User: A cysteine sits among arginines at this binding site on UPF0102 protein CS063_07290, from Eubacteriales.

The target is: MNKRELGNYYEELAVQYLKEKGYRILNKNFYCRFGEIDIIAEQNKTLVFVEVKYRQSSYFGYPCEAVNYKKRQRIGRTACFYLRQYYRYEVSCRFDIIEVLEGNIHHIESAF

The starting minibinder is: MSPEIKKEAIELFDKFVKENPELDDEEVIDKFVEVFFKKLKREGRYKERLFNLVQTLIFQRLFYLKRQ

The two are predicted to dock like this:
Amino acid sequence: MNKRELGNYYEELAVQYLKEKGYRILNKNFYCRFGEIDIIAEQNKTLVFVEVKYRQSSYFGYPCEAVNYKKRQRIGRTACFYLRQYYRYEVSCRFDIIEVLEGNIHHIESAF
Amino acid sequence: MSPEIKKEAIELFDKFVKENPELDDEEVIDKFVEVFFKKLKREGRYKERLFNLVQTLIFQRLFYLKRQ
């Protein structure tokens, strides 16, 4: 499995995790001119923008790093683009990280 | 985001838009976010996770104002 296929697999694990937790999946791999968002979902009337990160080993011992400044900016702009396209009213937003480590899911709500 | 910060952001943004009619949509949002976070930092109330929350709130607020 090449890196692209492996990334798709881990993103799908995150999608299944969110579905099992009762989230409604709205989009996967949403792109616009400002950037991309891995998963867009809804929980209890809150629009949740999710960054999926994966690590192949816990050998290094540290939790998932925060999304860096440039990536946060691109995700935020992309989220705004999504909001403009699909929402005519204010909706509560949240930005989460899902880390996949050796097949295990670590969900960090309101991470960034 | 605290309801206090949310209310403050909206009130200050509405005034900022009125005072800066020459700025386009992207400019007015970007400049407001910069000014607002400088204020929060000065007051010891800034947290990094507020950035995207405030930006998306203000973006949606601008849409509301443009529809009136």
């Amino acid at each position: 499995m090449n890196k692209r296929e492996l990334g798709n697999y881990y993103e799908e694990l995150a999608v299944q995790y969110l579905k099992e937790k009762g989230y409604r999946i709205l989009n996967k791999n949403f792109y616009c001119r400002f950037g991309e968002i891995d998963i867009i979902a809804e929980q209890n009337k809150t629009l949740v923008f999710v960054e999926v990160k994966y690590r192949q080993s816990s050998y290094f011992g540290y939790p998932c790093e925060a999304v860096n400044y440039k990536k946060r900016q691109r995700i935020g702009r992309t989220a705004c683009f999504y909001l403009r396209q699909y929402y005519r009213y204010e909706v509560s937003c949240r930005f989460d990280i899902i880390e996949v480590l050796e097949g295990n899911i670590h969900h960090i709500e309101s991470a960034f | 985001m605290s309801p206090e910060i949310k209310k403050e952001a909206i009130e200050l943004f509405d005034k900022f838009v009125k005072e800066n009619p020459e700025l386009d949509d992207e400019e007015v949002i970007d400049k407001f976010v910069e000014v607002f976070f400088k204020k929060l930092k000065r007051e010891g109330r800034y947290k990094e996770r507020l950035f995207n929350l405030v930006q998306t709130l203000i973006f949606q607020r601008l849409f509301y104002l443009k529809r009136q």

How should I read its variants?

Advisor: Every structure and binding outcome here is computed, with none measured experimentally. Each candidate edits the binder and is compared with the best design so far.

User: Binder Gln60 touches target Leu83 and Glu90 and hydrogen-bonds to the Val91 backbone. What does Gln60Tyr do?

Advisor: It is predicted to diminish binding, so glutamine stays. The binder has no reliable placement, perhaps because a rigid ring cannot reproduce the amide's backbone bond.

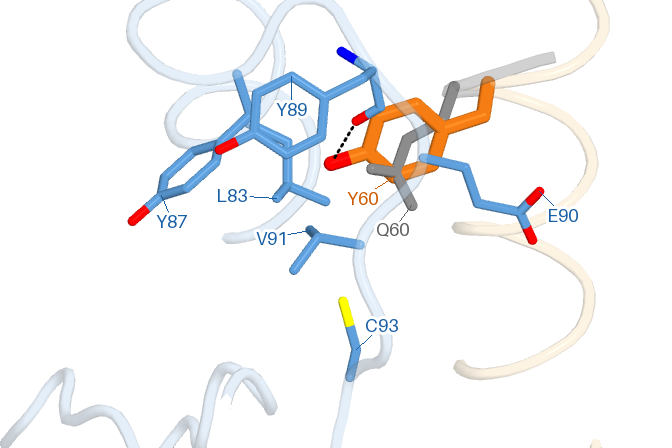
Gln60Tyr, with the old side chain gray, the new one orange, and target residues including Leu83, Glu90 and Val91 blue. Each close-up shows one of several predicted models, with close polar atoms joined by dashes; some don't hold up in repeat predictions, and the text doesn't count them.

User: Binder Leu53 rests against target Phe95. What about Leu53Tyr/Gln60Ile, which also replaces that glutamine?

Advisor: This candidate comes out far behind in the prediction and is dropped. Its contacts are uncertain. Isoleucine's side chain cannot hydrogen-bond and tyrosine may crowd Phe95, but their effects cannot be separated.

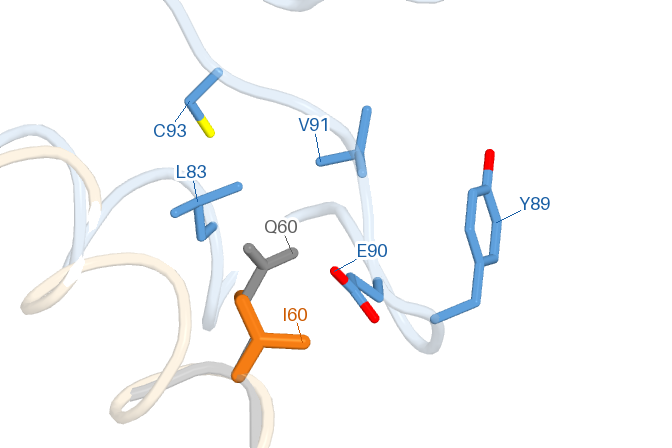
Gln60Ile, overlaid on the earlier design's pose, near target Leu83, Glu90 and Val91.

User: Binder Asn52 bonds to the target's Arg72 backbone and touches Phe95, while binder Phe59 lies against target Cys80 and Arg84. How does Asn52Ile/Phe59Tyr fare?

Advisor: The pair is expected to hurt greatly and is set aside. No dependable pose emerges. Losing the amide or adding a hydroxyl to the ring could be responsible.

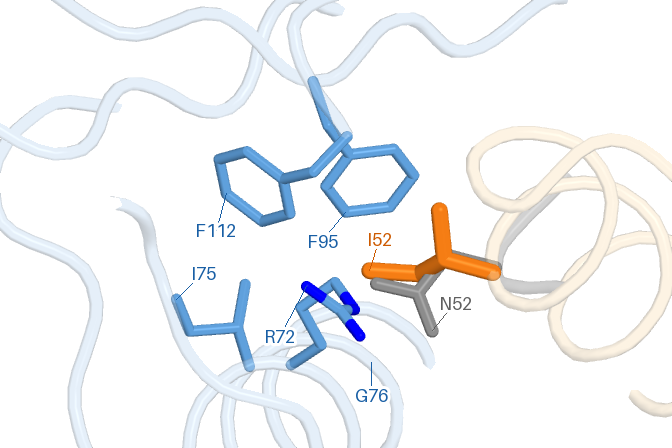
Asn52Ile beside target Arg72, Gly76 and Phe95.

User: And Asn52Tyr/Phe59Ile, at the same positions?

Advisor: It is predicted to bind far more weakly, so the start stands. Placement is again uncertain. Tyrosine may be too large for the asparagine's spot, and isoleucine may cover less surface than phenylalanine.

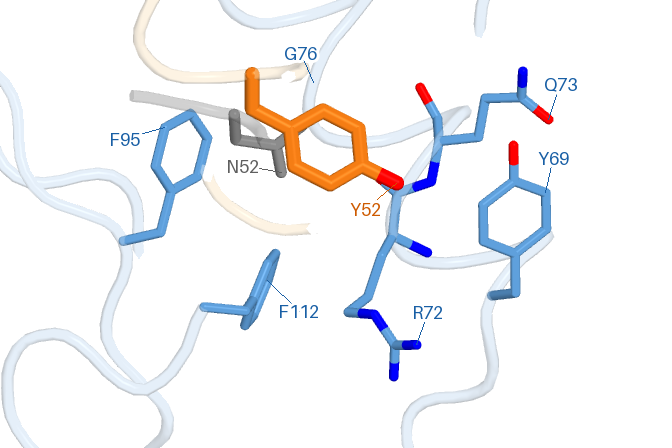
Asn52Tyr with target Arg72, Gln73 and Phe95.

User: Binder Phe63 leans on target Arg84. What happens with Phe63Gln?

Advisor: The edit is predicted to boost binding and is carried forward. Gln63 only grazes Arg84, so no new contact explains the gain. A polar side chain may suit this charged edge better.

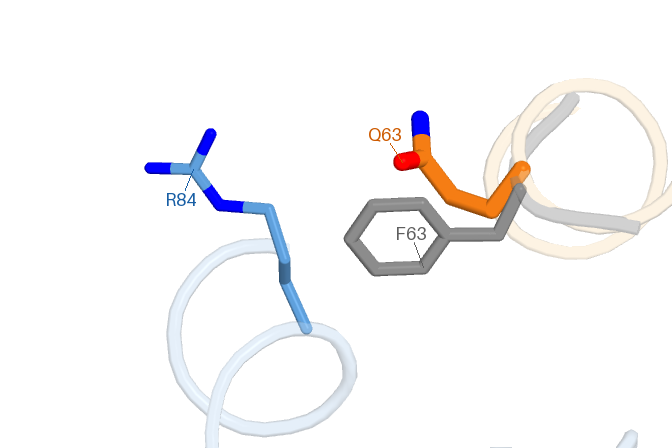
Phe63Gln next to target Arg84.

User: Binder Lys6 forms a salt bridge with target Glu90. Does Lys6Arg change anything?

Advisor: It is predicted to be tolerated, with no clear gain, so lysine stays. Arginine keeps the bridge, which suggests either positive side chain serves. Another bridge appears between binder Glu26 and target Arg77, without evident benefit.

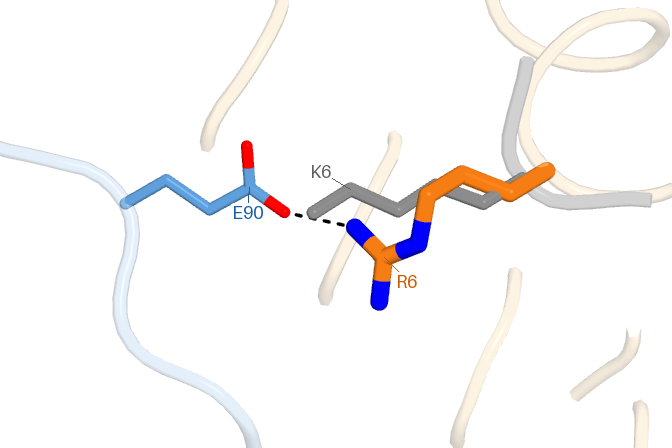
Lys6Arg with target Glu90.

User: Binder Gln55 now just brushes target Gly76, Arg77 and Cys80. What about Gln55Arg?

Advisor: It comes out ahead in the prediction and is kept. Arg55 lies near the like-charged Arg77, which hardly explains a gain. Binder Phe51 adds contacts with target Tyr69 and Arg72, so the helix may settle differently.

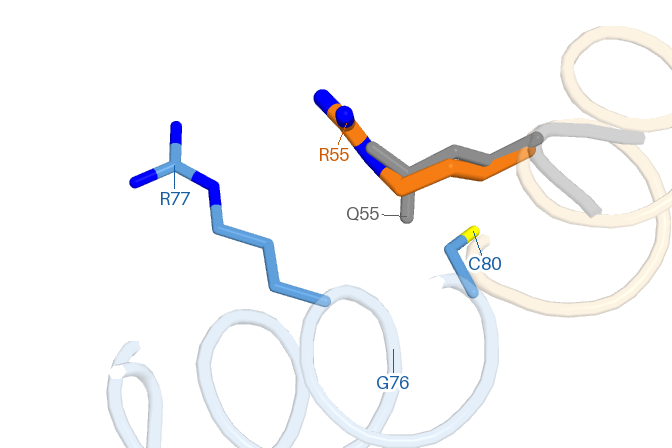
Gln55Arg near target Gly76, Arg77 and Cys80.

User: That leaves binder Phe51 against target Tyr69, Arg72 and Gln73. What does Phe51Val do?

Advisor: It is expected to help, and joins the best design so far. Valine makes no lasting target contact. Perhaps removing the ring lets neighboring residues fit better, though the contacts leave the cause open.

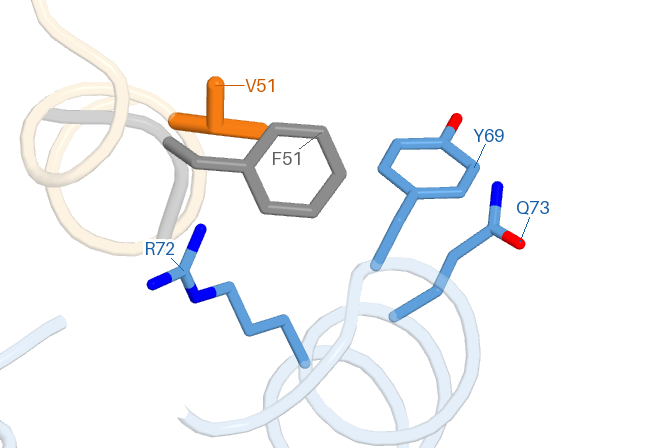
Phe51Val with target Tyr69, Arg72 and Gln73.

User: Binder Arg55 now lies on target Gly76 and Cys80, still near Arg77. How does Arg55Phe compare?

Advisor: This candidate is predicted to bind more weakly, so arginine remains. The ring touches all three residues, but binder Thr56 loses target Cys93 and binder Phe59 loses target Leu83. A rigid ring may displace its neighbors where a flexible chain adapts.

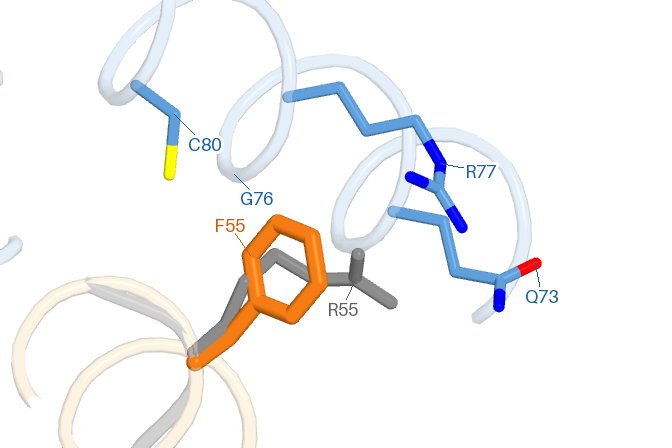
Arg55Phe beside target Gly76, Arg77 and Cys80.

User: Binder Asp30 forms a salt bridge with target Arg77, and binder Phe59 covers target Cys80, Leu83 and Arg84. What of Asp30Glu/Phe59His?

Advisor: Together they are predicted to be highly damaging, and neither is kept. Glu30 touches Arg77 without the bridge and hydrogen-bonds to target Gln73. His59 retains Cys80 and Arg84 and bonds to the Cys80 backbone, but loses Leu83. Binder Arg55 is no longer close to Arg77. The new bonds may not repay the lost charge pairing and nonpolar contact, though neither edit is isolated.

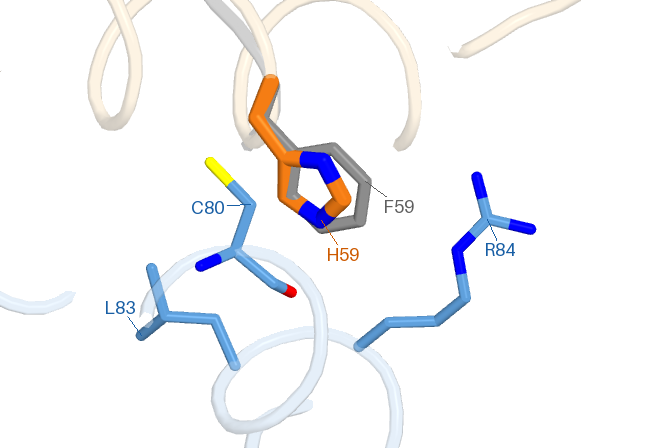
Phe59His with target Cys80, Leu83 and Arg84.

User: Back at binder Arg55, over target Gly76 and Cys80, what does Arg55Trp do?

Advisor: It falls far behind in the prediction and is discarded. Tryptophan only skims target Arg77 and Cys80, and binder Thr56 and Phe59 lose the same contacts as with Arg55Phe. This again suggests little room for a ring.

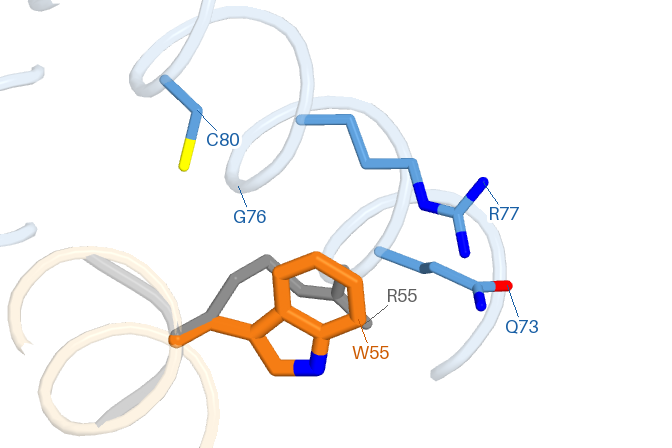
Arg55Trp near target Gly76, Arg77 and Cys80.

User: What about Lys6Ile, at the binder's salt bridge to target Glu90?

Advisor: It is predicted to diminish binding sharply, so lysine is retained. The binder cannot be placed with confidence. Since arginine is tolerated here, the positive charge probably matters.

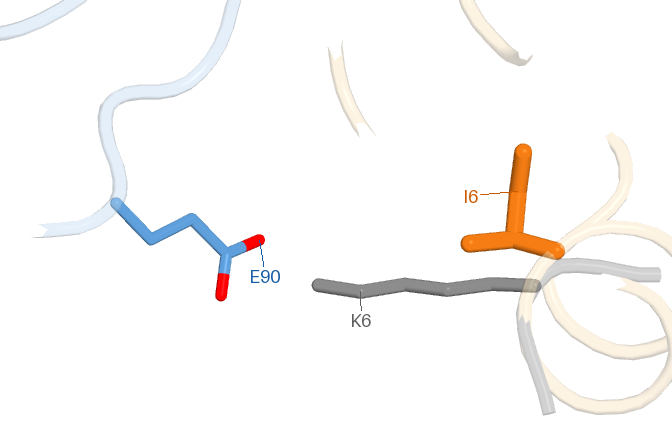
Lys6Ile, overlaid on the earlier design's pose, with target Glu90.

User: Binder Glu26 pairs with target Arg33 and touches Phe34, while binder Arg49 rests on target Phe112. How does Glu26Tyr/Arg49Asn do?

Advisor: The pair is predicted to be advantageous, and both edits carry forward. Tyr26 gives up the salt bridge but stays against Phe34. Asn49 keeps Phe112 and adds a hydrogen bond to the target's Ser110 backbone, while binder Phe59 loses target Leu83. Aromatic packing, the new bond or both could account for the gain.

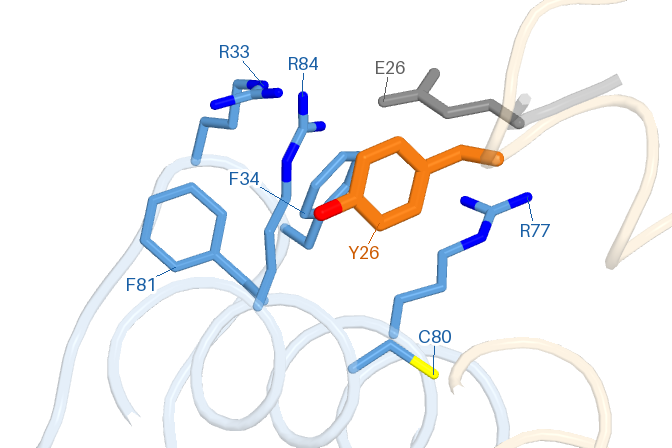
Glu26Tyr with target residues including Arg33, Phe34 and Phe81.

User: Binder Arg67 sits near another positive charge, target Arg88. What follows from Arg67Glu?

Advisor: It comes out about level in the prediction, so arginine stays. Glutamate scarcely reaches Arg88, suggesting that charge matters little at this end of the helix.

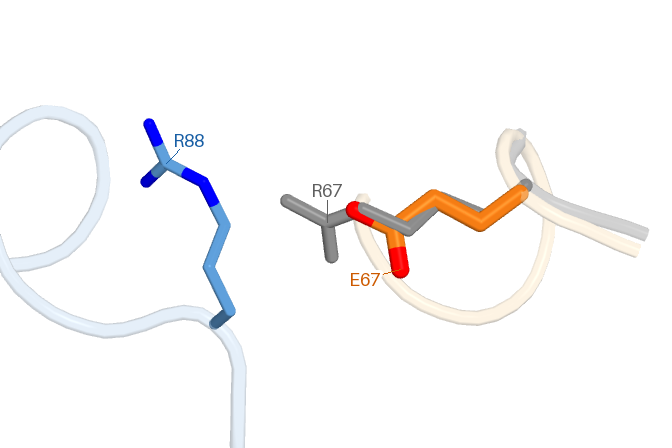
Arg67Glu near target Arg88.

User: Binder Thr56 nestles among target Leu83, Cys93 and Phe95. What about Thr56Val?

Advisor: Predicted binding is about unchanged, and threonine is kept. The similarly shaped valine touches the same three residues, so shape probably counts for more than the hydroxyl.

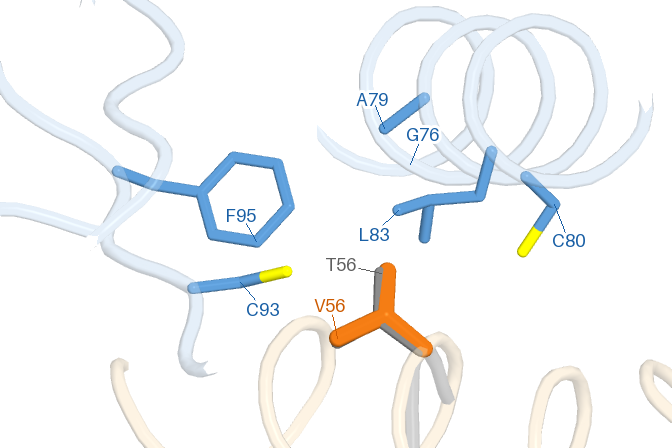
Thr56Val among target Leu83, Cys93 and Phe95.

User: Binder Asn52 and Gln60 still bond to the target backbone at Arg72 and Val91. How does Asn52Met/Gln60Trp fare?

Advisor: It is expected to hurt badly and is not adopted. Met52 touches target Arg72, Ile75, Gly76, Phe95 and Phe112, and Trp60 touches target Leu83, Tyr87, Tyr89 and Glu90. Binder Tyr26, Asp30 and Phe59 also gain contacts. However, both backbone bonds vanish, as do binder Lys6's salt bridge and binder Asn49's hold on target Ser110 and Phe112. Broader packing apparently cannot replace those interactions.

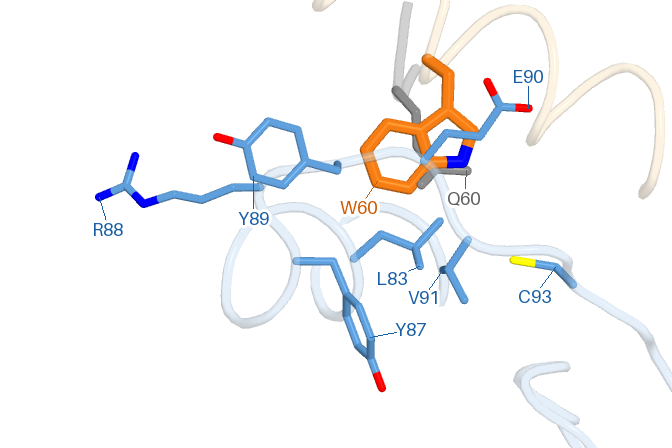
Gln60Trp with target Leu83, Tyr87, Tyr89 and Glu90.

User: Which design is best overall?

Advisor: The one carrying Glu26Tyr/Arg49Asn/Phe51Val/Gln55Arg/Phe63Gln. It is predicted to bind far more tightly than the start, with a confidently modelled interface.

Its sequence is: MSPEIKKEAIELFDKFVKENPELDDYEVIDKFVEVFFKKLKREGRYKENLVNLVRTLIFQRLQYLKRQ

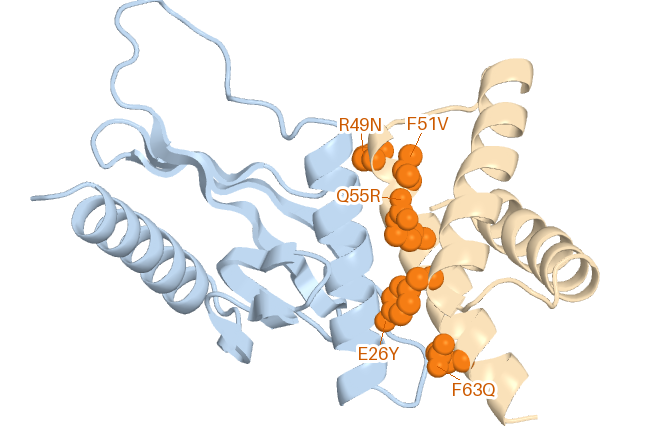
The final complex, with the target pale blue, the binder pale orange and side chains that differ from the start as orange spheres.

User: What does this target want from a binder?

Advisor: The predictions favor a binder whose third helix combines snug packing with amides that reach the target backbone: Asn49, Asn52 and Gln60. Of these, only Gln60 is edited alone. For packing, they favor keeping binder Leu53 on target Phe95, a small branched residue at binder position 56, and binder Phe59 over target Cys80, though the evidence for Leu53 and Phe59 comes from paired edits.

Elsewhere on the binder, they favor a positive charge at 6 facing target Glu90, a small valine at 51, a flexible arginine at 55 and a polar glutamine at 63. Binder Tyr26 against target Phe34 is favored together with Asn49. They argue against aromatic rings at binder positions 55 and 60, and against trading backbone hydrogen bonds or the Glu90 salt bridge for nonpolar bulk.